Engineer: The target is a DUF1508 domain-containing protein from Arcobacteraceae, possibly one domain of it: MKENGYYVLSKREGIEEPYHWVLKAANNEVILTSENYTSKHGALNGIESVRKNCEEDENYQRLEAKDGSPYFNLRAKNHEVIGKSEMYSSKQARDNGIESVKKHGITLALVDETSSSDKGSATSAAATVTVKPERSSAKRYA

The starting nanobody, numbered sequentially along its chain, is: DVQLQESGGGLVQAGGSLRLSCAASGSKYIFPLRGWWRQAPGKEREFVARIDFLGRTVLADSVKGRFTISIDSAENTLALQMNRLKPEDTAVYYCFAKDNGEYWGQGTQVTVSS

This is the structural model for those sequences.
Amino acid sequence: MKENGYYVLSKREGIEEPYHWVLKAANNEVILTSENYTSKHGALNGIESVRKNCEEDENYQRLEAKDGSPYFNLRAKNHEVIGKSEMYSSKQARDNGIESVKKHGITLALVDETSSSDKGSATSAAATVTVKPERSSAKRYA
Amino acid sequence: DVQLQESGGGLVQAGGSLRLSCAASGSKYIFPLRGWWRQAPGKEREFVARIDFLGRTVLADSVKGRFTISIDSAENTLALQMNRLKPEDTAVYYCFAKDNGEYWGQGTQVTVSS
Repeated sequence: MKENGYYVLSKREGIEEPYHWVLKAANNEVILTSENYTSKHGALNGIESVRKNCEEDENYQRLEAKDGSPYFNLRAKNHEVIGKSEMYSSKQARDNGIESVKKHGITLALVDETSSSDKGSATSAAATVTVKPERSSAKRYA
Repeated sequence: DVQLQESGGGLVQAGGSLRLSCAASGSKYIFPLRGWWRQAPGKEREFVARIDFLGRTVLADSVKGRFTISIDSAENTLALQMNRLKPEDTAVYYCFAKDNGEYWGQGTQVTVSS
């Protein structure tokens, strides 16, 4: 789906902090990567934090690695880093990446790969097909 | 494509209990928000309960203390435990789930006789 990004939640065996997520754009490119978490709940809380913070430009740190490669962090309002980008070839590419996170970070699509023994390859295509909304006149919140 | 299927409805005496379940087929998604709505004959559909993927719950005032919403994470199954049922709880109960879209089950009838 061109208009929707999605999160992929994964578990890596054999490390102390096995949970992490990535945010992918609609073209399946990874645009934001989490830290590692000790629990699935912590990782899910991180995803919620992206959703709350990703639309405000002030929450992005524009940075350069030691080799000069541009990248960015997204931070919560308390200044904790929620996630970081890959390294980019230019500042314009990094700024495009920030705009992509602003656009896609509010997505509610989330693929859970932690209950699968296979980490990641088969579910990326399936996650992009979640758009089957039925009209709802019902209130979802009290 | 996500399909929601409710089960567990039926006829019960006032004061009794029922447990509704909702299974999501054809999907490995974690839905950020899931819940239950109900519709009595001649009335608008009304909110009953919701749960988010962090386990935070909200219940309608009319069911607080009697109903419990939960998710079985191993089977990714939404449940509604309904205790101390009253005739006023008689309705069709609908499961819903939300990601970028909204998904609704077809409903299950709950009838509470006095």

Analyst: All structures and binding outcomes here are computed rather than measured.

Engineer: What happens with binder edits I to S at position 30, R to D at 50 and R to E at 56?

Analyst: They are predicted to impair binding greatly, leaving no reliable pose. In the starting design, CDR1's I30 lies against target L110 and D112, CDR2's R56 forms a salt bridge with target E48, and R50 grazes target A142. Lost hydrophobic bulk and a reversed charge facing E48 are both plausible causes.

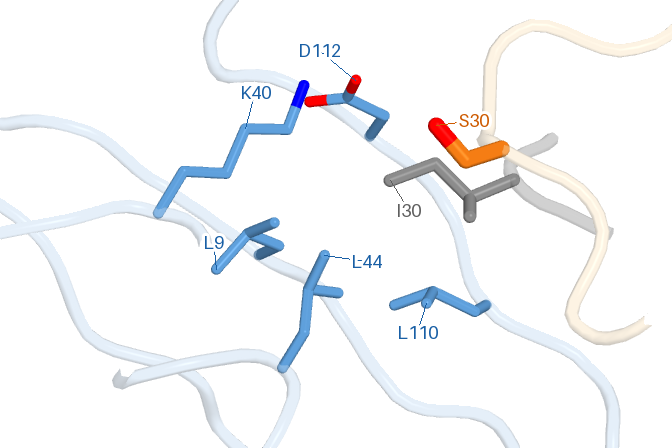
I to S at position 30 on the earlier pose near target L110 and D112, with the old side chain gray, the new orange and target residues blue. Each close-up shows one of several predicted models, with close polar atoms joined by dashes; the description keeps to bonds found in a majority of the models.

Engineer: And K to R at position 28, in CDR1?

Analyst: It ranks about the same and is not kept. Arginine preserves the backbone hydrogen bond with target D112 and, in a shifted pose, adds a salt bridge to target E113 without evident benefit.

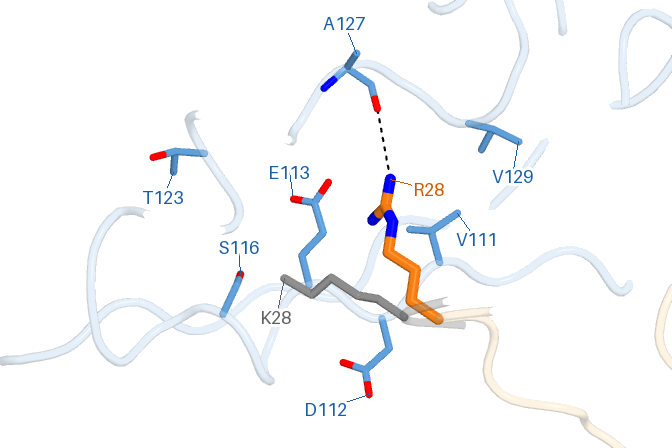
K to R at position 28, near target D112 and E113.

Engineer: How about Y to V at position 29, I to K at 30 and D to K at 99?

Analyst: This variant ranks far worse, with its placement uncertain. The original residues contact target V111, L110 and L108 respectively. Lysines may suit that hydrophobic stretch poorly, though no edit is isolated.

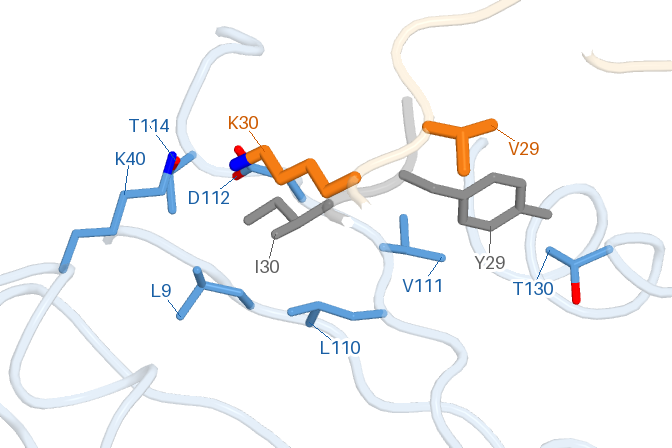
Y to V at position 29 and I to K at 30, on the earlier pose near target L110 and V111.

Engineer: Suppose we take Y to R at position 29, P to T at 32 and D to Q at 99.

Analyst: That is computed to be strongly unfavorable, and no dependable pose emerges. Binder Y29's ring covers target V111, while P32 and D99 meet target L108. More polar residues at 29 and 32 may match these surfaces badly.

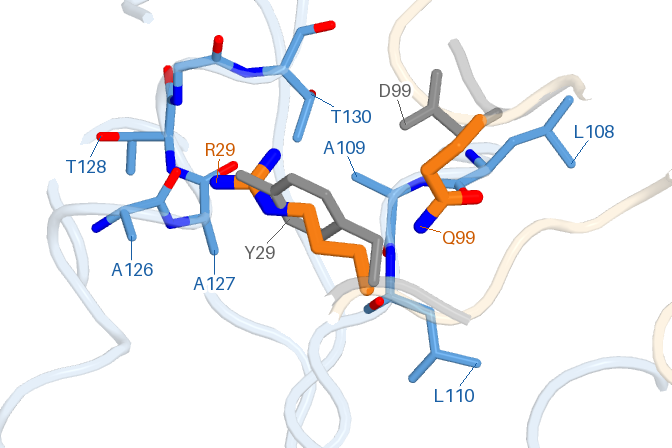
Y to R at position 29 and D to Q at 99, on the earlier pose near target L108 and A109.

Engineer: What about F to Q at position 96 and D to S at 99, both in CDR3?

Analyst: The pair ranks much worse and cannot be placed confidently. Binder D99 touches target L108, but F96 has no consistent target contact, so any effect there may come through the nanobody's fold.

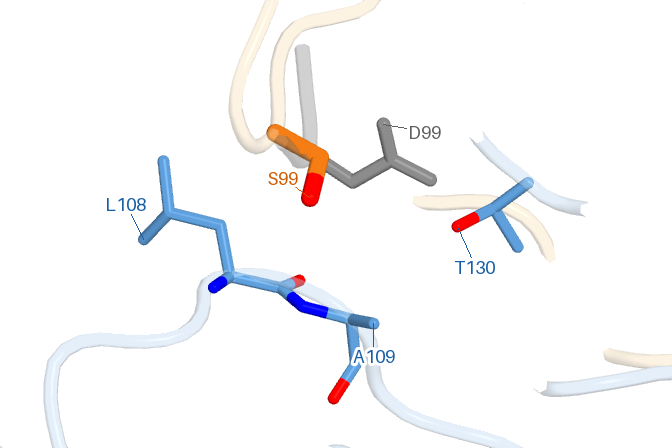
D to S at position 99, on the earlier pose near target L108.

Engineer: And K to M at position 28?

Analyst: It is predicted to impair binding severely, with no credible pose. Binder K28 bonds to target D112 through its backbone, which methionine could also do. Since arginine is tolerated, positive charge near the target's acidic D112 and E113 may matter.

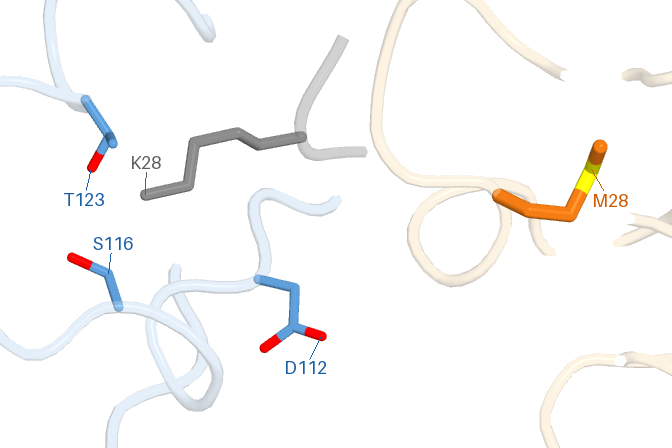
K to M at position 28, on the earlier pose near target D112.

Engineer: What does L to M at position 54 do?

Analyst: It ranks worse, and the pose becomes uncertain. CDR2's L54 nestles against H41, L44, N45 and E48 on a target helix. Branched leucine probably fits there better than flexible methionine.

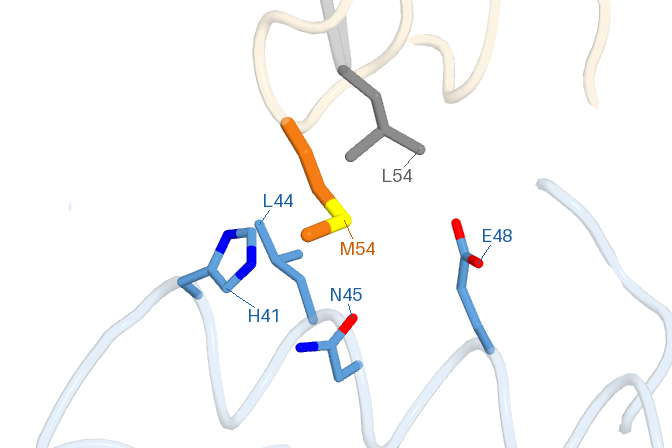
L to M at position 54, near target H41, L44, N45 and E48.

Engineer: How do Y to S at position 29 and F to Y at 96 fare?

Analyst: They are computed to be highly unfavorable, without a reliable pose. Serine lacks the ring that covers target V111, a possible cause, although the edit at 96 could contribute indirectly.

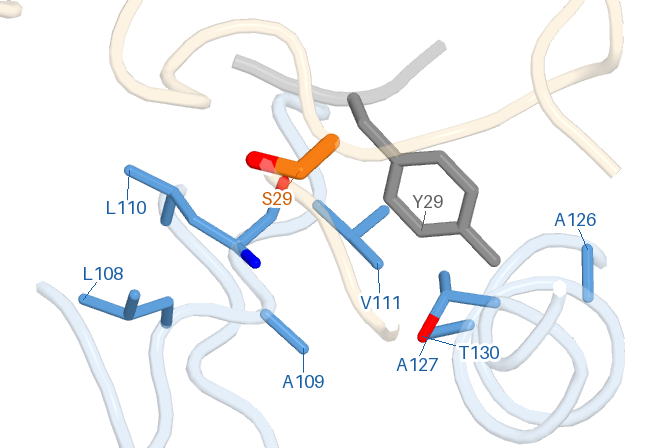
Y to S at position 29, on the earlier pose near target V111.

Engineer: What about G to D at position 55, in CDR2?

Analyst: This is predicted to improve binding and becomes the running best. The pose moves, but neither residue consistently touches the target, so contacts do not explain the gain.

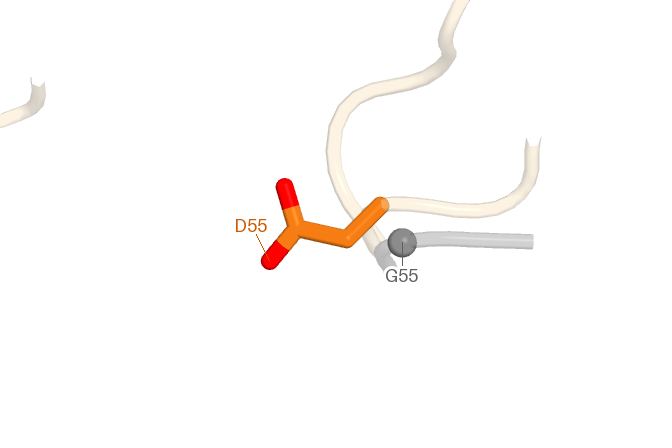
G to D at position 55, with no target residue close enough to draw.

Engineer: On that design, what about L to M at position 54 with N to D at 100?

Analyst: The variant ranks far worse and has no trustworthy pose. Methionine is already unfavorable alone. CDR3's N100 hydrogen-bonds to target T107 and the backbone of target L108, and aspartate's lack of a side-chain donor may add to the cost.

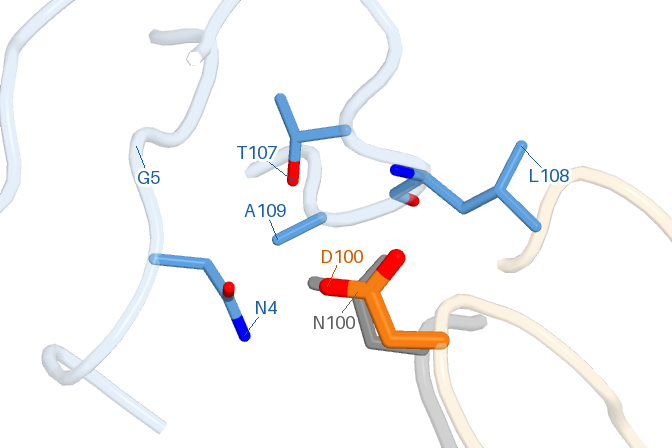
N to D at position 100, on the earlier pose near target T107 and L108.

Engineer: And P to A at position 32, K to V at 98 and G to N at 101?

Analyst: Together they rank far better, and all enter the running best. Binder A32 keeps proline's contact with target L108. Where K98 only brushes that leucine, V98 lies against target Y141, a reasonable partner for a nonpolar side chain. Position 101 stays off the target. As the pose adjusts, binder F53 trades target R51 for E48. No single edit can take the credit.

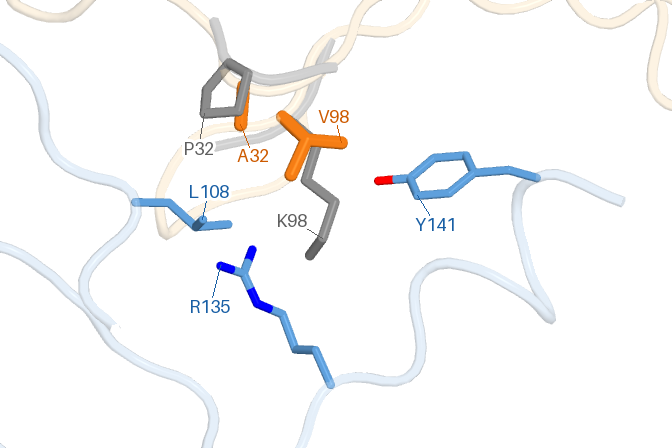
P to A at position 32 and K to V at 98 near target L108 and Y141, with the old binder laid onto the new pose.

Engineer: How does R to W at position 50, in CDR2, compare?

Analyst: It is computed to be unfavorable. Binder R50 now rests against target Y141, and tryptophan loses that contact, perhaps being too bulky. The shifted pose adds binder K28's backbone bond to target D112 and binder E102's contact with target R135, apparently without compensating.

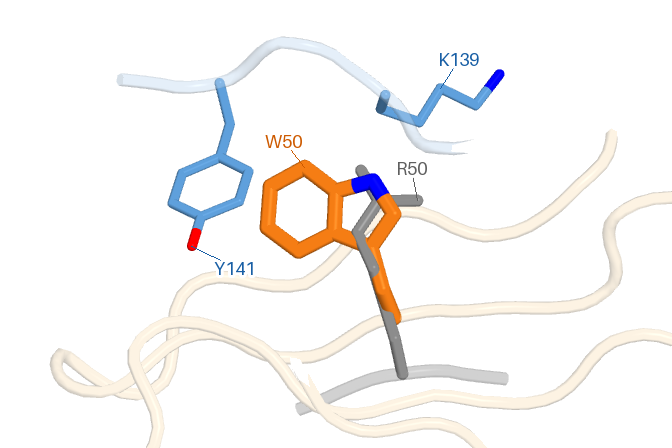
R to W at position 50, near target K139 and Y141.

Engineer: What about Y to V at position 29, A to L at 32 and F to L at 53?

Analyst: These are predicted to impair binding greatly, leaving the placement unresolved. Binder Y29 spans target A109 to V111, A32 meets target L108, and F53 reaches target L44, E48 and L110. The replacements are all hydrophobic, suggesting that shape matters too.

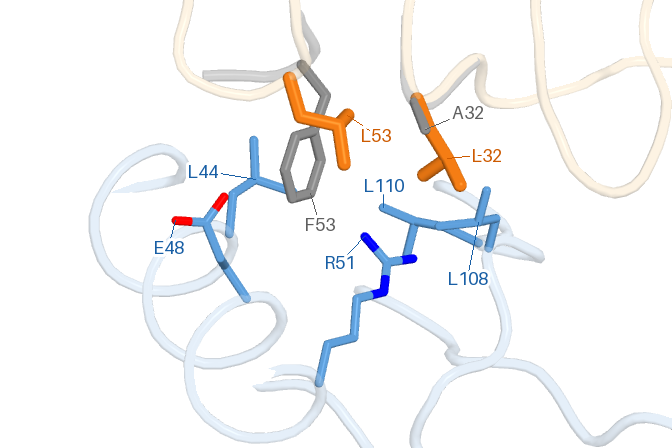
A to L at position 32 and F to L at 53, on the earlier pose near target L44, L108 and L110.

Engineer: And N to F at position 100?

Analyst: That alone ranks far worse, with no convincing pose. Phenylalanine's side chain cannot reproduce asparagine's hydrogen bonds to target T107 and L108, which suggests this spot needs a polar partner.

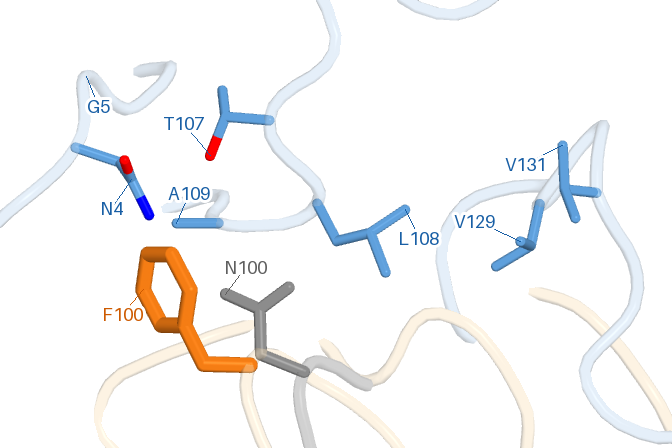
N to F at position 100, on the earlier pose near target T107 and L108.

Engineer: What follows from V to M at position 98, N to S at 100 and N to D at 101?

Analyst: The combination is computed to be very unfavorable. In a displaced pose, binder M98 contacts target L108 instead of Y141, and D101 remains off the target. Binder S100 only skims target T107 to A109, losing the hydrogen bonds; serine may be too short.

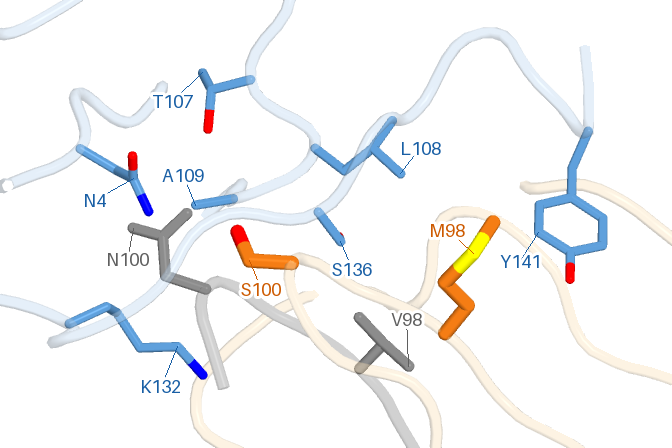
V to M at position 98 and N to S at 100, near target T107, L108 and Y141.

Engineer: How about Y to K at position 29 and V to Q at 98?

Analyst: They rank much worse, and the nanobody docks differently. Binder K29 loses tyrosine's contacts with target A109 to V111. Binder Q98 leaves target Y141 to touch A65 and hydrogen-bond to K66's backbone. Losing hydrophobic contact may undermine the earlier arrangement.

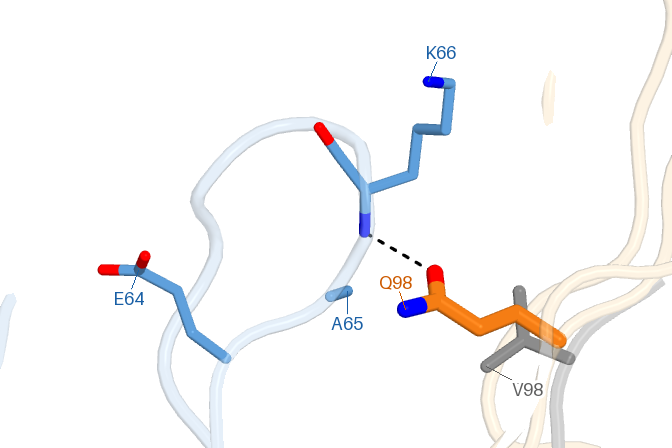
V to Q at position 98 near target A65 and K66, with the old binder laid onto the new pose.

Engineer: And V to F at position 98 with N to G at 101?

Analyst: A large impairment of binding is predicted, with no dependable pose. Phenylalanine may crowd valine's place beside target Y141, or glycine may loosen CDR3, though binder N101 has no lasting target contact.

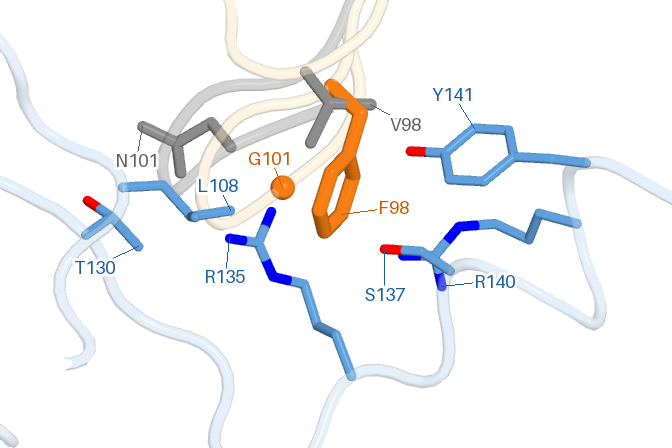
V to F at position 98 and N to G at 101, on the earlier pose near target R140 and Y141.

Engineer: What about D to N at position 99 and E to K at 102?

Analyst: This variant ranks better and becomes the running best. Neutral binder N99 settles against target L108, which aspartate only grazes, while K102 gives up glutamate's salt bridge to target R140. With the pose shifted, binder K28 gains its backbone bond to target D112 and binder F53 reaches target I47. These contacts may outweigh the lost bridge, but the edits cannot be separated.

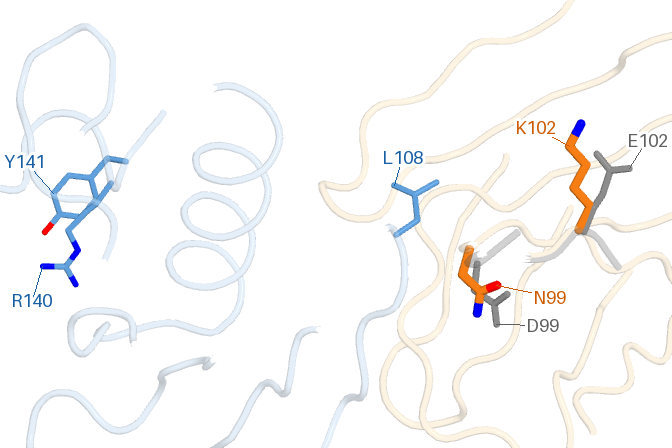
D to N at position 99 and E to K at 102, near target L108 and R140.

Engineer: Which design is best overall?

Analyst: That last one, which ranks far better than the start and has a confidently predicted interface. It carries the new binder residues A32, D55, V98, N99, N101 and K102: DVQLQESGGGLVQAGGSLRLSCAASGSKYIFALRGWWRQAPGKEREFVARIDFLDRTVLADSVKGRFTISIDSAENTLALQMNRLKPEDTAVYYCFAVNNNKYWGQGTQVTVSS

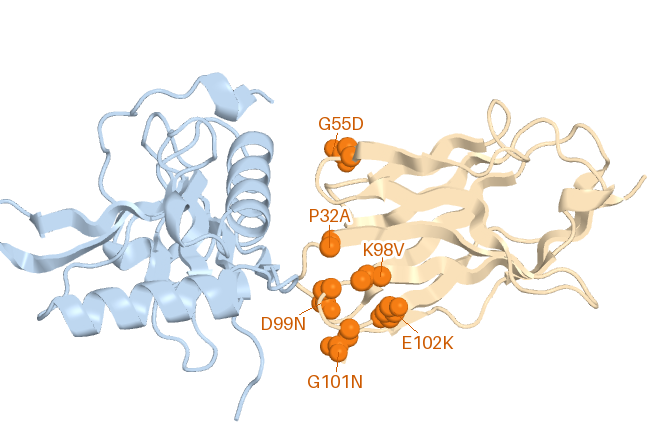
The final complex, with the target pale blue, the binder pale orange and side chains differing from the start as orange spheres.

Engineer: What does this target want from a binder?

Analyst: The predictions favor CDR1 running along the target's L110 to D112 strand, with backbone bonds from binder positions 28 and 30, a positive residue at 28, tyrosine at 29 and isoleucine at 30. Against the target's H41 to E48 helix, they favor binder F53 and L54, with R56 pairing with target E48. Around target L108, they favor small A32, neutral N99 and especially hydrogen-bonding N100. Support for positions 29, 30, 32, 53, 56 and 99 comes only from contacts and combined edits.

They disfavor methionine at binder positions 28 and 54, tryptophan at 50 and phenylalanine at 100. Every variant replacing Y29 or N100 ranks far worse, as does every variant replacing V98, although valine has no steady target contact in the final model.